The target is the chaperone NapD from an unclassified gammaproteobacterium, or possibly one domain of it. The binder, a nanobody, meets it at a site made of several strands and neighboring loops.

Target sequence: MSEYNVCGVLVMARPECLPRVEQDLEALPGVEVHARGEGGKLVVTVEGPFGRECADTITQLALVDGVVSTSLVYHEIDTESEAYEPQQELAQ

Starting nanobody: QVQLQESGGGLVQAGGSLRLSCAASGTNFRIFMAGWYRQAPGKERELVASIISDGRTGYADSVKGRFTISRDNAKNTVYLQMNSLKPEDTAVYYCAVVTIGIDNPDDIDLYWGQGTQVTVSS

All structures and binding outcomes here come from computation, and none has been measured. Residues are numbered sequentially along each chain, without an antibody numbering scheme. Mutations are always in the nanobody, and each mutant is built on and compared with the best design so far, initially the starting one.

In CDR1, Met33 rests on target Gly8, Val9, Val43 and Leu72. In CDR2, Ile52 and Arg56 both lie against target Val6, with Ile52 also meeting Thr45 and Arg56 forming a salt bridge to Glu47. What follows from Met33 to Ile, Ile52 to Phe and Arg56 to Asn?

The combination is predicted to impair binding and is dropped. No reliable pose emerges. Asparagine cannot form the salt bridge, a plausible cost, though the mutations are not tested separately.

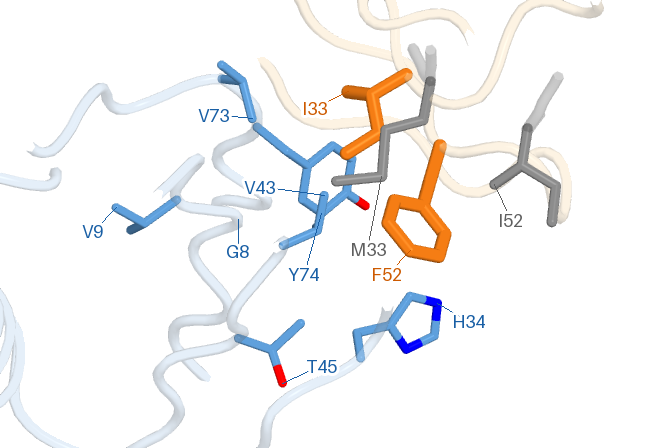
Met33 to Ile and Ile52 to Phe near target Gly8, Val43 and Thr45, with old side chains gray, new ones orange and target residues blue. In every panel, a dashed line is a polar contact in that particular model; the text counts only contacts that most of the models share.

Ser50 in CDR2 hydrogen-bonds to the backbone of target Val6. How does Ser50 to Asn fare alongside Arg56 to Lys, at the bridge to target Glu47?

Affinity is expected to fall, and the placement becomes uncertain. Lysine keeps the charge but lacks arginine's broad hydrogen-bonding tip, while asparagine may crowd the strand. Neither is kept.

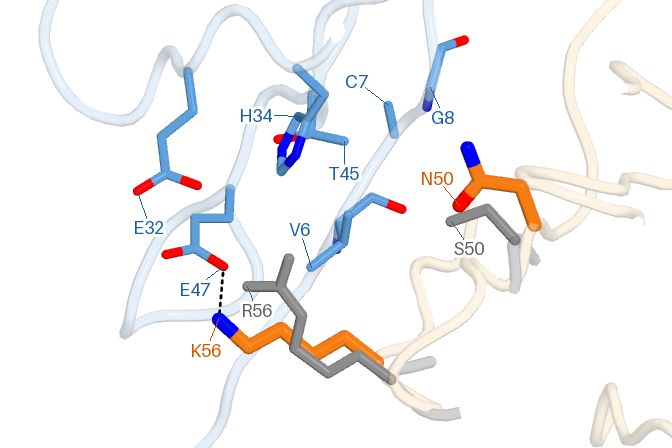
Arg56 to Lys and Ser50 to Asn beside target Val6, Glu32 and Glu47.

In CDR3, Asn104 has no steady partner and Asp109 pairs with target Lys41. What do Asn104 to Asp and Asp109 to Glu bring?

They are predicted to improve binding, and both carry forward. Glu109 preserves the salt bridge, Asp104 still lacks a steady contact, and framework Tyr37 gains packing on target Val73. The longer acid may reach the lysine more comfortably, but either mutation could be responsible.

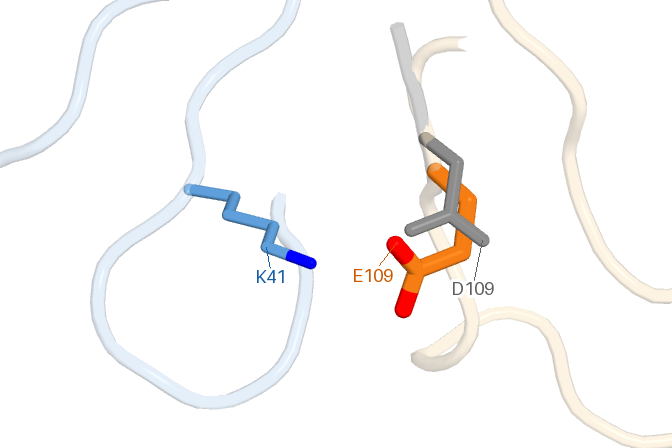
Asp109 to Glu with target Lys41.

Gly58 in CDR2 grazes target Asn5 and Val6. In CDR3, Pro105 brushes target Arg36, and Asp106 lies against Glu38, bonding backbone to backbone. What about Gly58 to Arg, Pro105 to Ser and Asp106 to Glu?

This mutant is expected to reduce affinity sharply and is discarded. With no dependable pose, one can only guess that arginine crowds the strand or that losing proline loosens the loop.

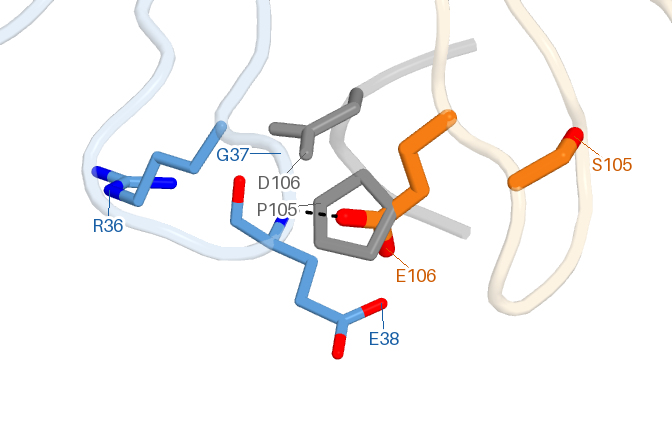
Asp106 to Glu and Pro105 to Ser near target Arg36, Gly37 and Glu38.

Thr57 in CDR2 skims target Tyr4, Asn5 and Val6. In CDR3, Ala96 has no steady contact and Ile100 just reaches target Ala35. How do Thr57 to Leu, Ala96 to Met and Ile100 to Asp perform?

Together they are predicted to impair binding severely and are left behind. The complex has no settled arrangement, and such faint original contacts do not explain the loss.

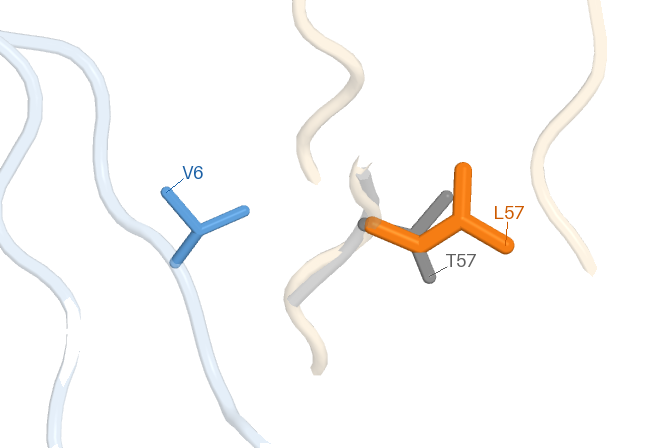
Thr57 to Leu beside target Val6, overlaid on the earlier design's pose.

What does Ile52 to Pro do on its own, where isoleucine covers target Val6 and Thr45?

A large drop in affinity is expected, so isoleucine stays. No convincing pose is found. Proline offers less nonpolar reach and removes a backbone hydrogen-bond donor, probably distorting CDR2.

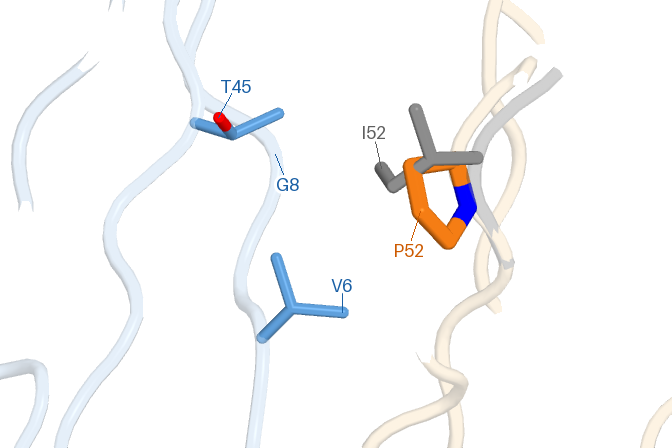
Ile52 to Pro near target Val6, Gly8 and Thr45, overlaid on the earlier pose.

Leu110 in CDR3 now makes only glancing contact with target Leu10 and Ser71. What is the effect of Leu110 to Val?

It is predicted to impair binding greatly and is rejected. The pose becomes unreliable, which the light contacts hardly explain. Valine branches right beside the backbone, and that shape may fit poorly here.

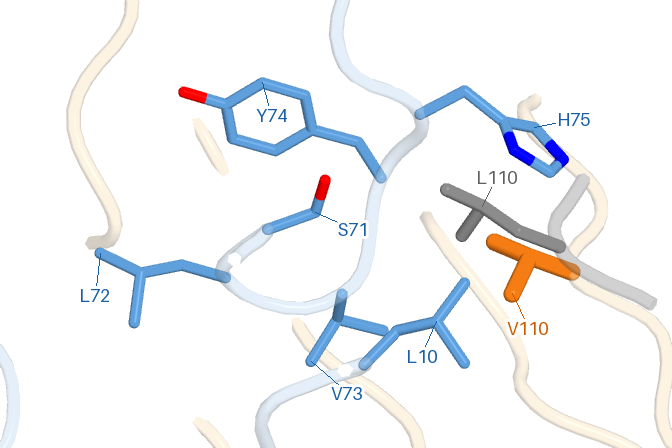
Leu110 to Val near target Leu10, Ser71 and Leu72.

Tyr59 in CDR2 makes a backbone hydrogen bond to target Asn5. Ile108 in CDR3 nestles against target Ala35, Arg36, Gly37 and Val43, its backbone bonded to Lys41. What happens with Tyr59 to Lys and Ile108 to Lys?

The pair is expected to reduce affinity heavily and is set aside. No clear docking remains. Lys108 would put a positive charge on a largely nonpolar patch near target Lys41, a likely penalty, though Lys59 may contribute.

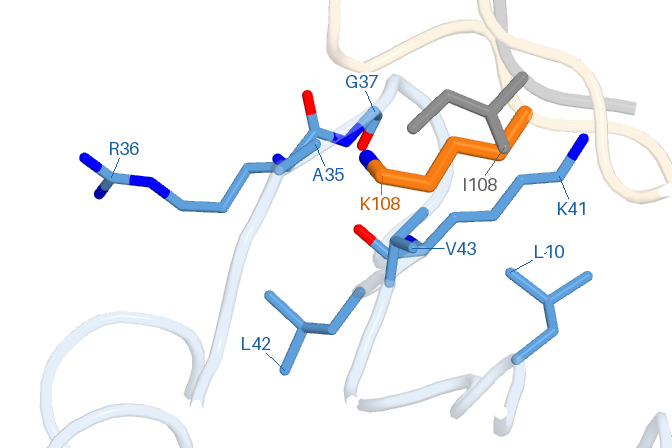
Ile108 to Lys near target Ala35, Lys41 and Val43, overlaid on the earlier pose.

Phe32 in CDR1 presses on target His34 and Val43, Asp106 adjoins target Glu38, and Leu110 grazes target Leu10 and Ser71. Where do Phe32 to Lys, Asp106 to Gly and Leu110 to Glu lead?

This set is expected to enhance affinity and becomes the best design so far. Lys32 only brushes the old partners, Gly106 retains the backbone bond, and Glu110 hydrogen-bonds to target Ser71 and rests on Leu72, as framework Trp112 now also does. The new bond and the removal of an acid beside Glu38 may both help.

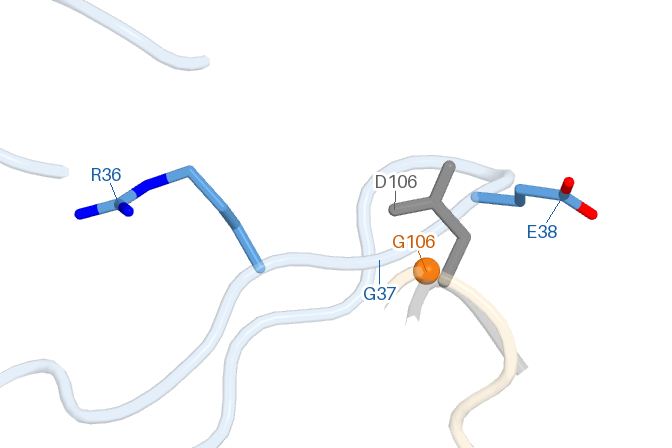
Asp106 to Gly beside target Arg36, Gly37 and Glu38.

Asp104 now sits near the like charge of target Glu38, and Gly58 still skims target Asn5 and Val6. What results from Gly58 to Leu with Asp104 to Arg?

Binding is predicted to be greatly impaired, and neither is retained. No trustworthy pose appears. Arginine ought to suit a nearby acid, so suspicion leans toward bulk at position 58, without proof.

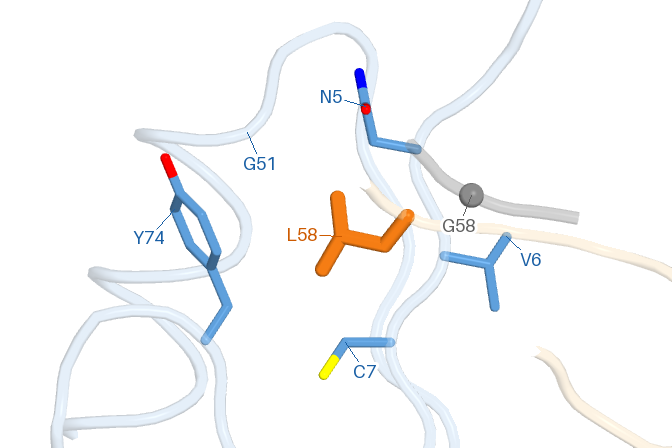
Gly58 to Leu near target Asn5, Val6 and Cys7.

Glu109 forms the salt bridge with target Lys41. How does Glu109 to Trp compare?

It is expected to reduce affinity, so glutamate remains. Tryptophan scarcely meets the lysine, and although Gly58 gains a backbone bond with target Val6, that apparently cannot repay the lost charge pair.

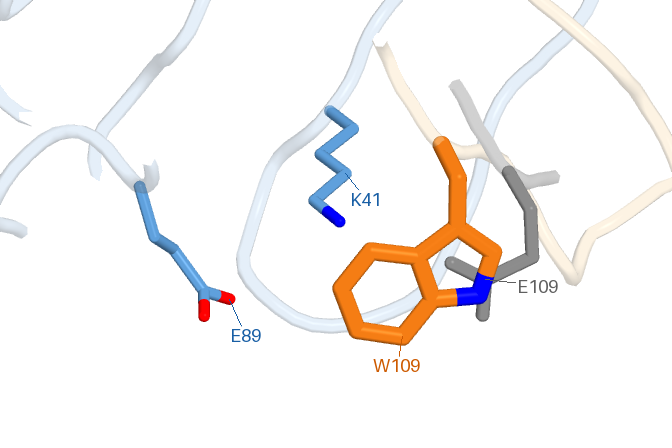
Glu109 to Trp with target Lys41 and Glu89.

Ser50 bonds to the backbone of target Val6. Arg56 covers that valine, bridges target Glu32 and Glu47, and hydrogen-bonds to His34. Val98 in CDR3 leans on target Leu72. What comes of Ser50 to Thr, Arg56 to Leu and Val98 to Pro?

The mutant is predicted to impair binding badly and is abandoned. Its pose is unresolved. Leucine cannot replace arginine's polar network, and proline may also bend CDR3.

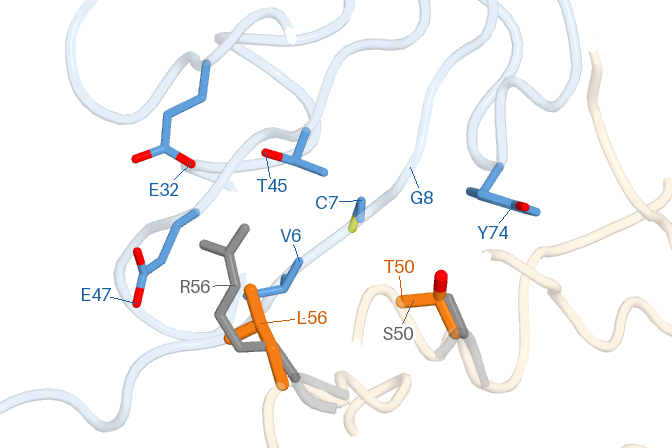
Arg56 to Leu and Ser50 to Thr near target Val6, Glu32 and Glu47, overlaid on the earlier pose.

Gly58 lightly touches target Asn5 and Val6, Pro105 grazes target Arg36, and Ile108 fills the patch by target Ala35 and Val43. What about Gly58 to Glu, Pro105 to Gly and Ile108 to Met?

A steep loss of affinity is expected, and none carries forward. No firm placement is found. A side chain at 58 may again obstruct the strand, while glycine and methionine could leave CDR3 too flexible.

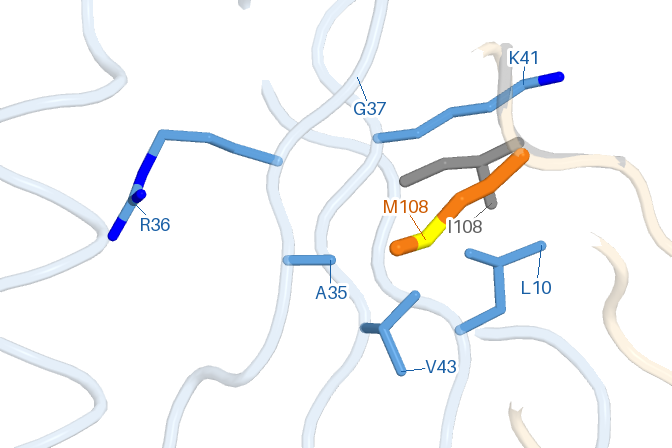
Ile108 to Met near target Ala35, Gly37 and Val43, overlaid on the earlier pose.

Met33 lies over target Gly8, Val9, Leu10 and Val43. Thr57 and Tyr59 bond through their backbones to target Val6 and Asn5, respectively. How do Met33 to Ile, Thr57 to Val and Tyr59 to Leu fare?

They are predicted to improve binding and are all adopted. Ile33 exchanges target Leu10 for Leu72, Val57 only skims the strand, Leu59 keeps its backbone bond, and Arg56 gains a hydrogen bond to target Thr45. Compact isoleucine may suit this nonpolar surface, although the credit cannot be divided.

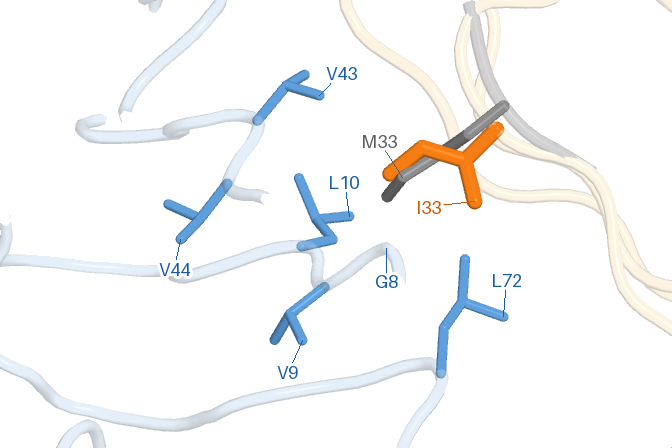
Met33 to Ile among target Gly8, Val9, Val43 and Leu72.

Ile52 covers target Val6 and Thr45, Asp104 is near target Glu38, and Ile108 contacts target Ala35 through Gly37, Lys41 and Val43. What follows from Ile52 to Gln, Asp104 to His and Ile108 to Thr?

These are expected to reduce affinity drastically and are not kept. The pose is again uncertain. Making both isoleucines polar probably sacrifices hydrophobic packing.

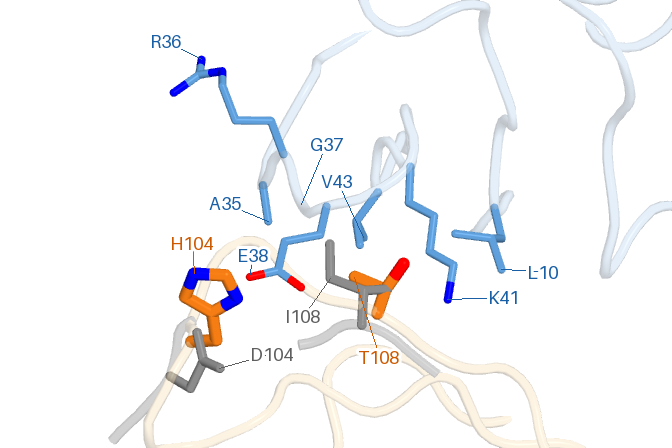
Ile108 to Thr and Asp104 to His near target Glu38, Lys41 and Val43, overlaid on the earlier pose.

With Ile52 still against target Val6 and Thr45, what does Ile52 to Phe do alone?

It is predicted to improve binding and joins the best design so far. The ring lies on target His34, Val43 and Thr45, and its broader surface seems to outweigh Arg56 losing its bond to His34. This mutation and Met33 to Ile both appeared in the first mutant, which casts suspicion on Arg56 to Asn there, though the background has since changed.

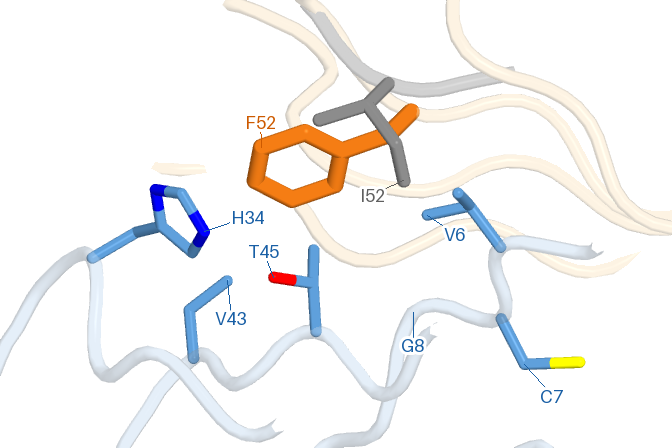
Ile52 to Phe near target His34, Val43 and Thr45.

Glu110 touches target Leu10 and hydrogen-bonds to Ser71, with the like-charged Glu76 nearby. What is the effect of Glu110 to Ile?

Affinity is expected to fall greatly, so glutamate is retained. There is no reliable pose. The hydrogen bond is no longer possible, but leucine was tolerated without one, so branching beside the backbone, shared with valine, may also be at fault.

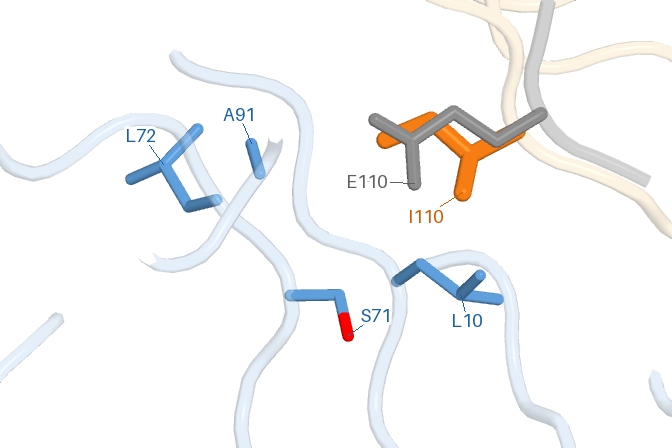
Glu110 to Ile near target Leu10, Ser71 and Leu72.

Leu59 bonds by its backbone to target Asn5, Ile108 occupies the patch by target Val43, and Glu109 pairs with target Lys41. What do Leu59 to Tyr, Ile108 to Tyr and Glu109 to Gln bring?

The combination is predicted to impair binding severely and is dropped. Its docking is unclear. Tyrosine served at 59 before, so crowding at 108 and lost charge at 109 are likelier causes.

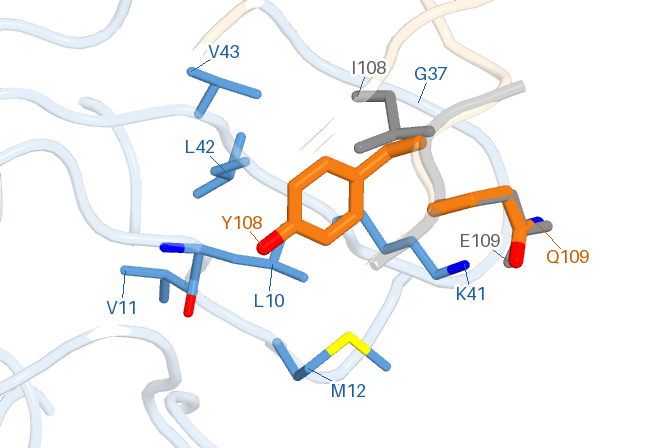
Ile108 to Tyr and Glu109 to Gln near target Gly37, Lys41 and Val43, overlaid on the earlier pose.

Ser50 now grazes target Val6, Cys7 and Gly8, Ala96 brushes target Leu72, and Gly106 shares a backbone bond with target Glu38. What happens with Ser50 to Thr, Ala96 to Val and Gly106 to Ala?

They are expected to reduce affinity greatly and are discarded. The nanobody shifts: Thr50 skims target Val6, Cys7 and Tyr74, Val96 meets target Val73, and Ala106 keeps the backbone bond, but Val98 and Trp112 leave target Leu72. Small additions of bulk may pry a close fit apart.

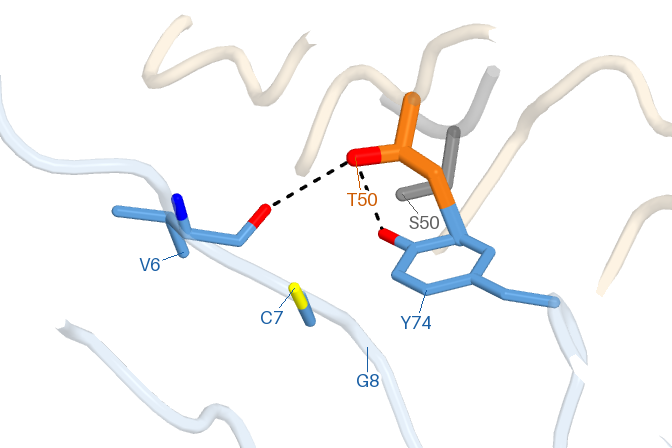
Ser50 to Thr near target Val6, Cys7, Gly8 and Tyr74.

The best design overall is the mutant that added Ile52 to Phe alone. It also carries Lys32, Ile33, Val57, Leu59, Asp104, Gly106, Glu109 and Glu110, has a confidently modelled interface, and is predicted to bind far better than the starting nanobody.

Final sequence: QVQLQESGGGLVQAGGSLRLSCAASGTNFRIKIAGWYRQAPGKERELVASIFSDGRVGLADSVKGRFTISRDNAKNTVYLQMNSLKPEDTAVYYCAVVTIGIDDPGDIEEYWGQGTQVTVSS

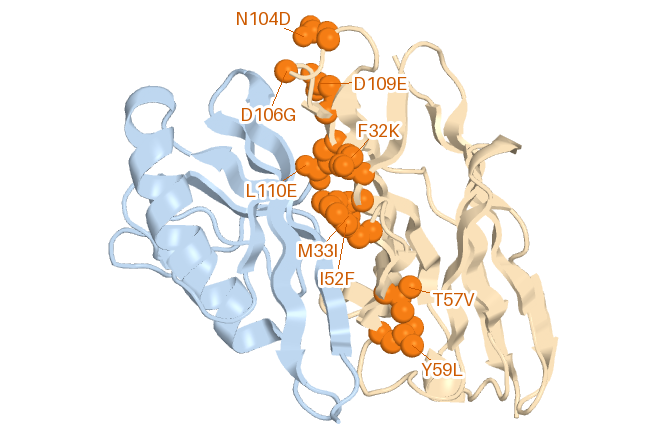
The final complex, with the target pale blue, the nanobody pale orange and side chains that differ from the start as orange spheres.

For this target, the predictions favor nonpolar packing around its Val43 and Leu72, supplied by the nanobody's Ile33, aromatic Phe52 and Ile108, together with Tyr37, Val98 and Trp112. Around that core they favor matched polar partners: Arg56 for target Glu32 and Glu47, an acid at 109 for target Lys41, and Glu110 for target Ser71. Backbone bonds complete the interface, from nanobody residues 57 to 59 to target Asn5 and Val6, and from Gly106 to target Glu38.

Single mutations argue against proline at 52, tryptophan at 109, and valine or isoleucine at 110. More tentatively, since the evidence comes from combined mutations, the predictions favor leaving Arg56 and Ile108 intact and avoiding extra bulk at Ser50, Gly58 and Ala96.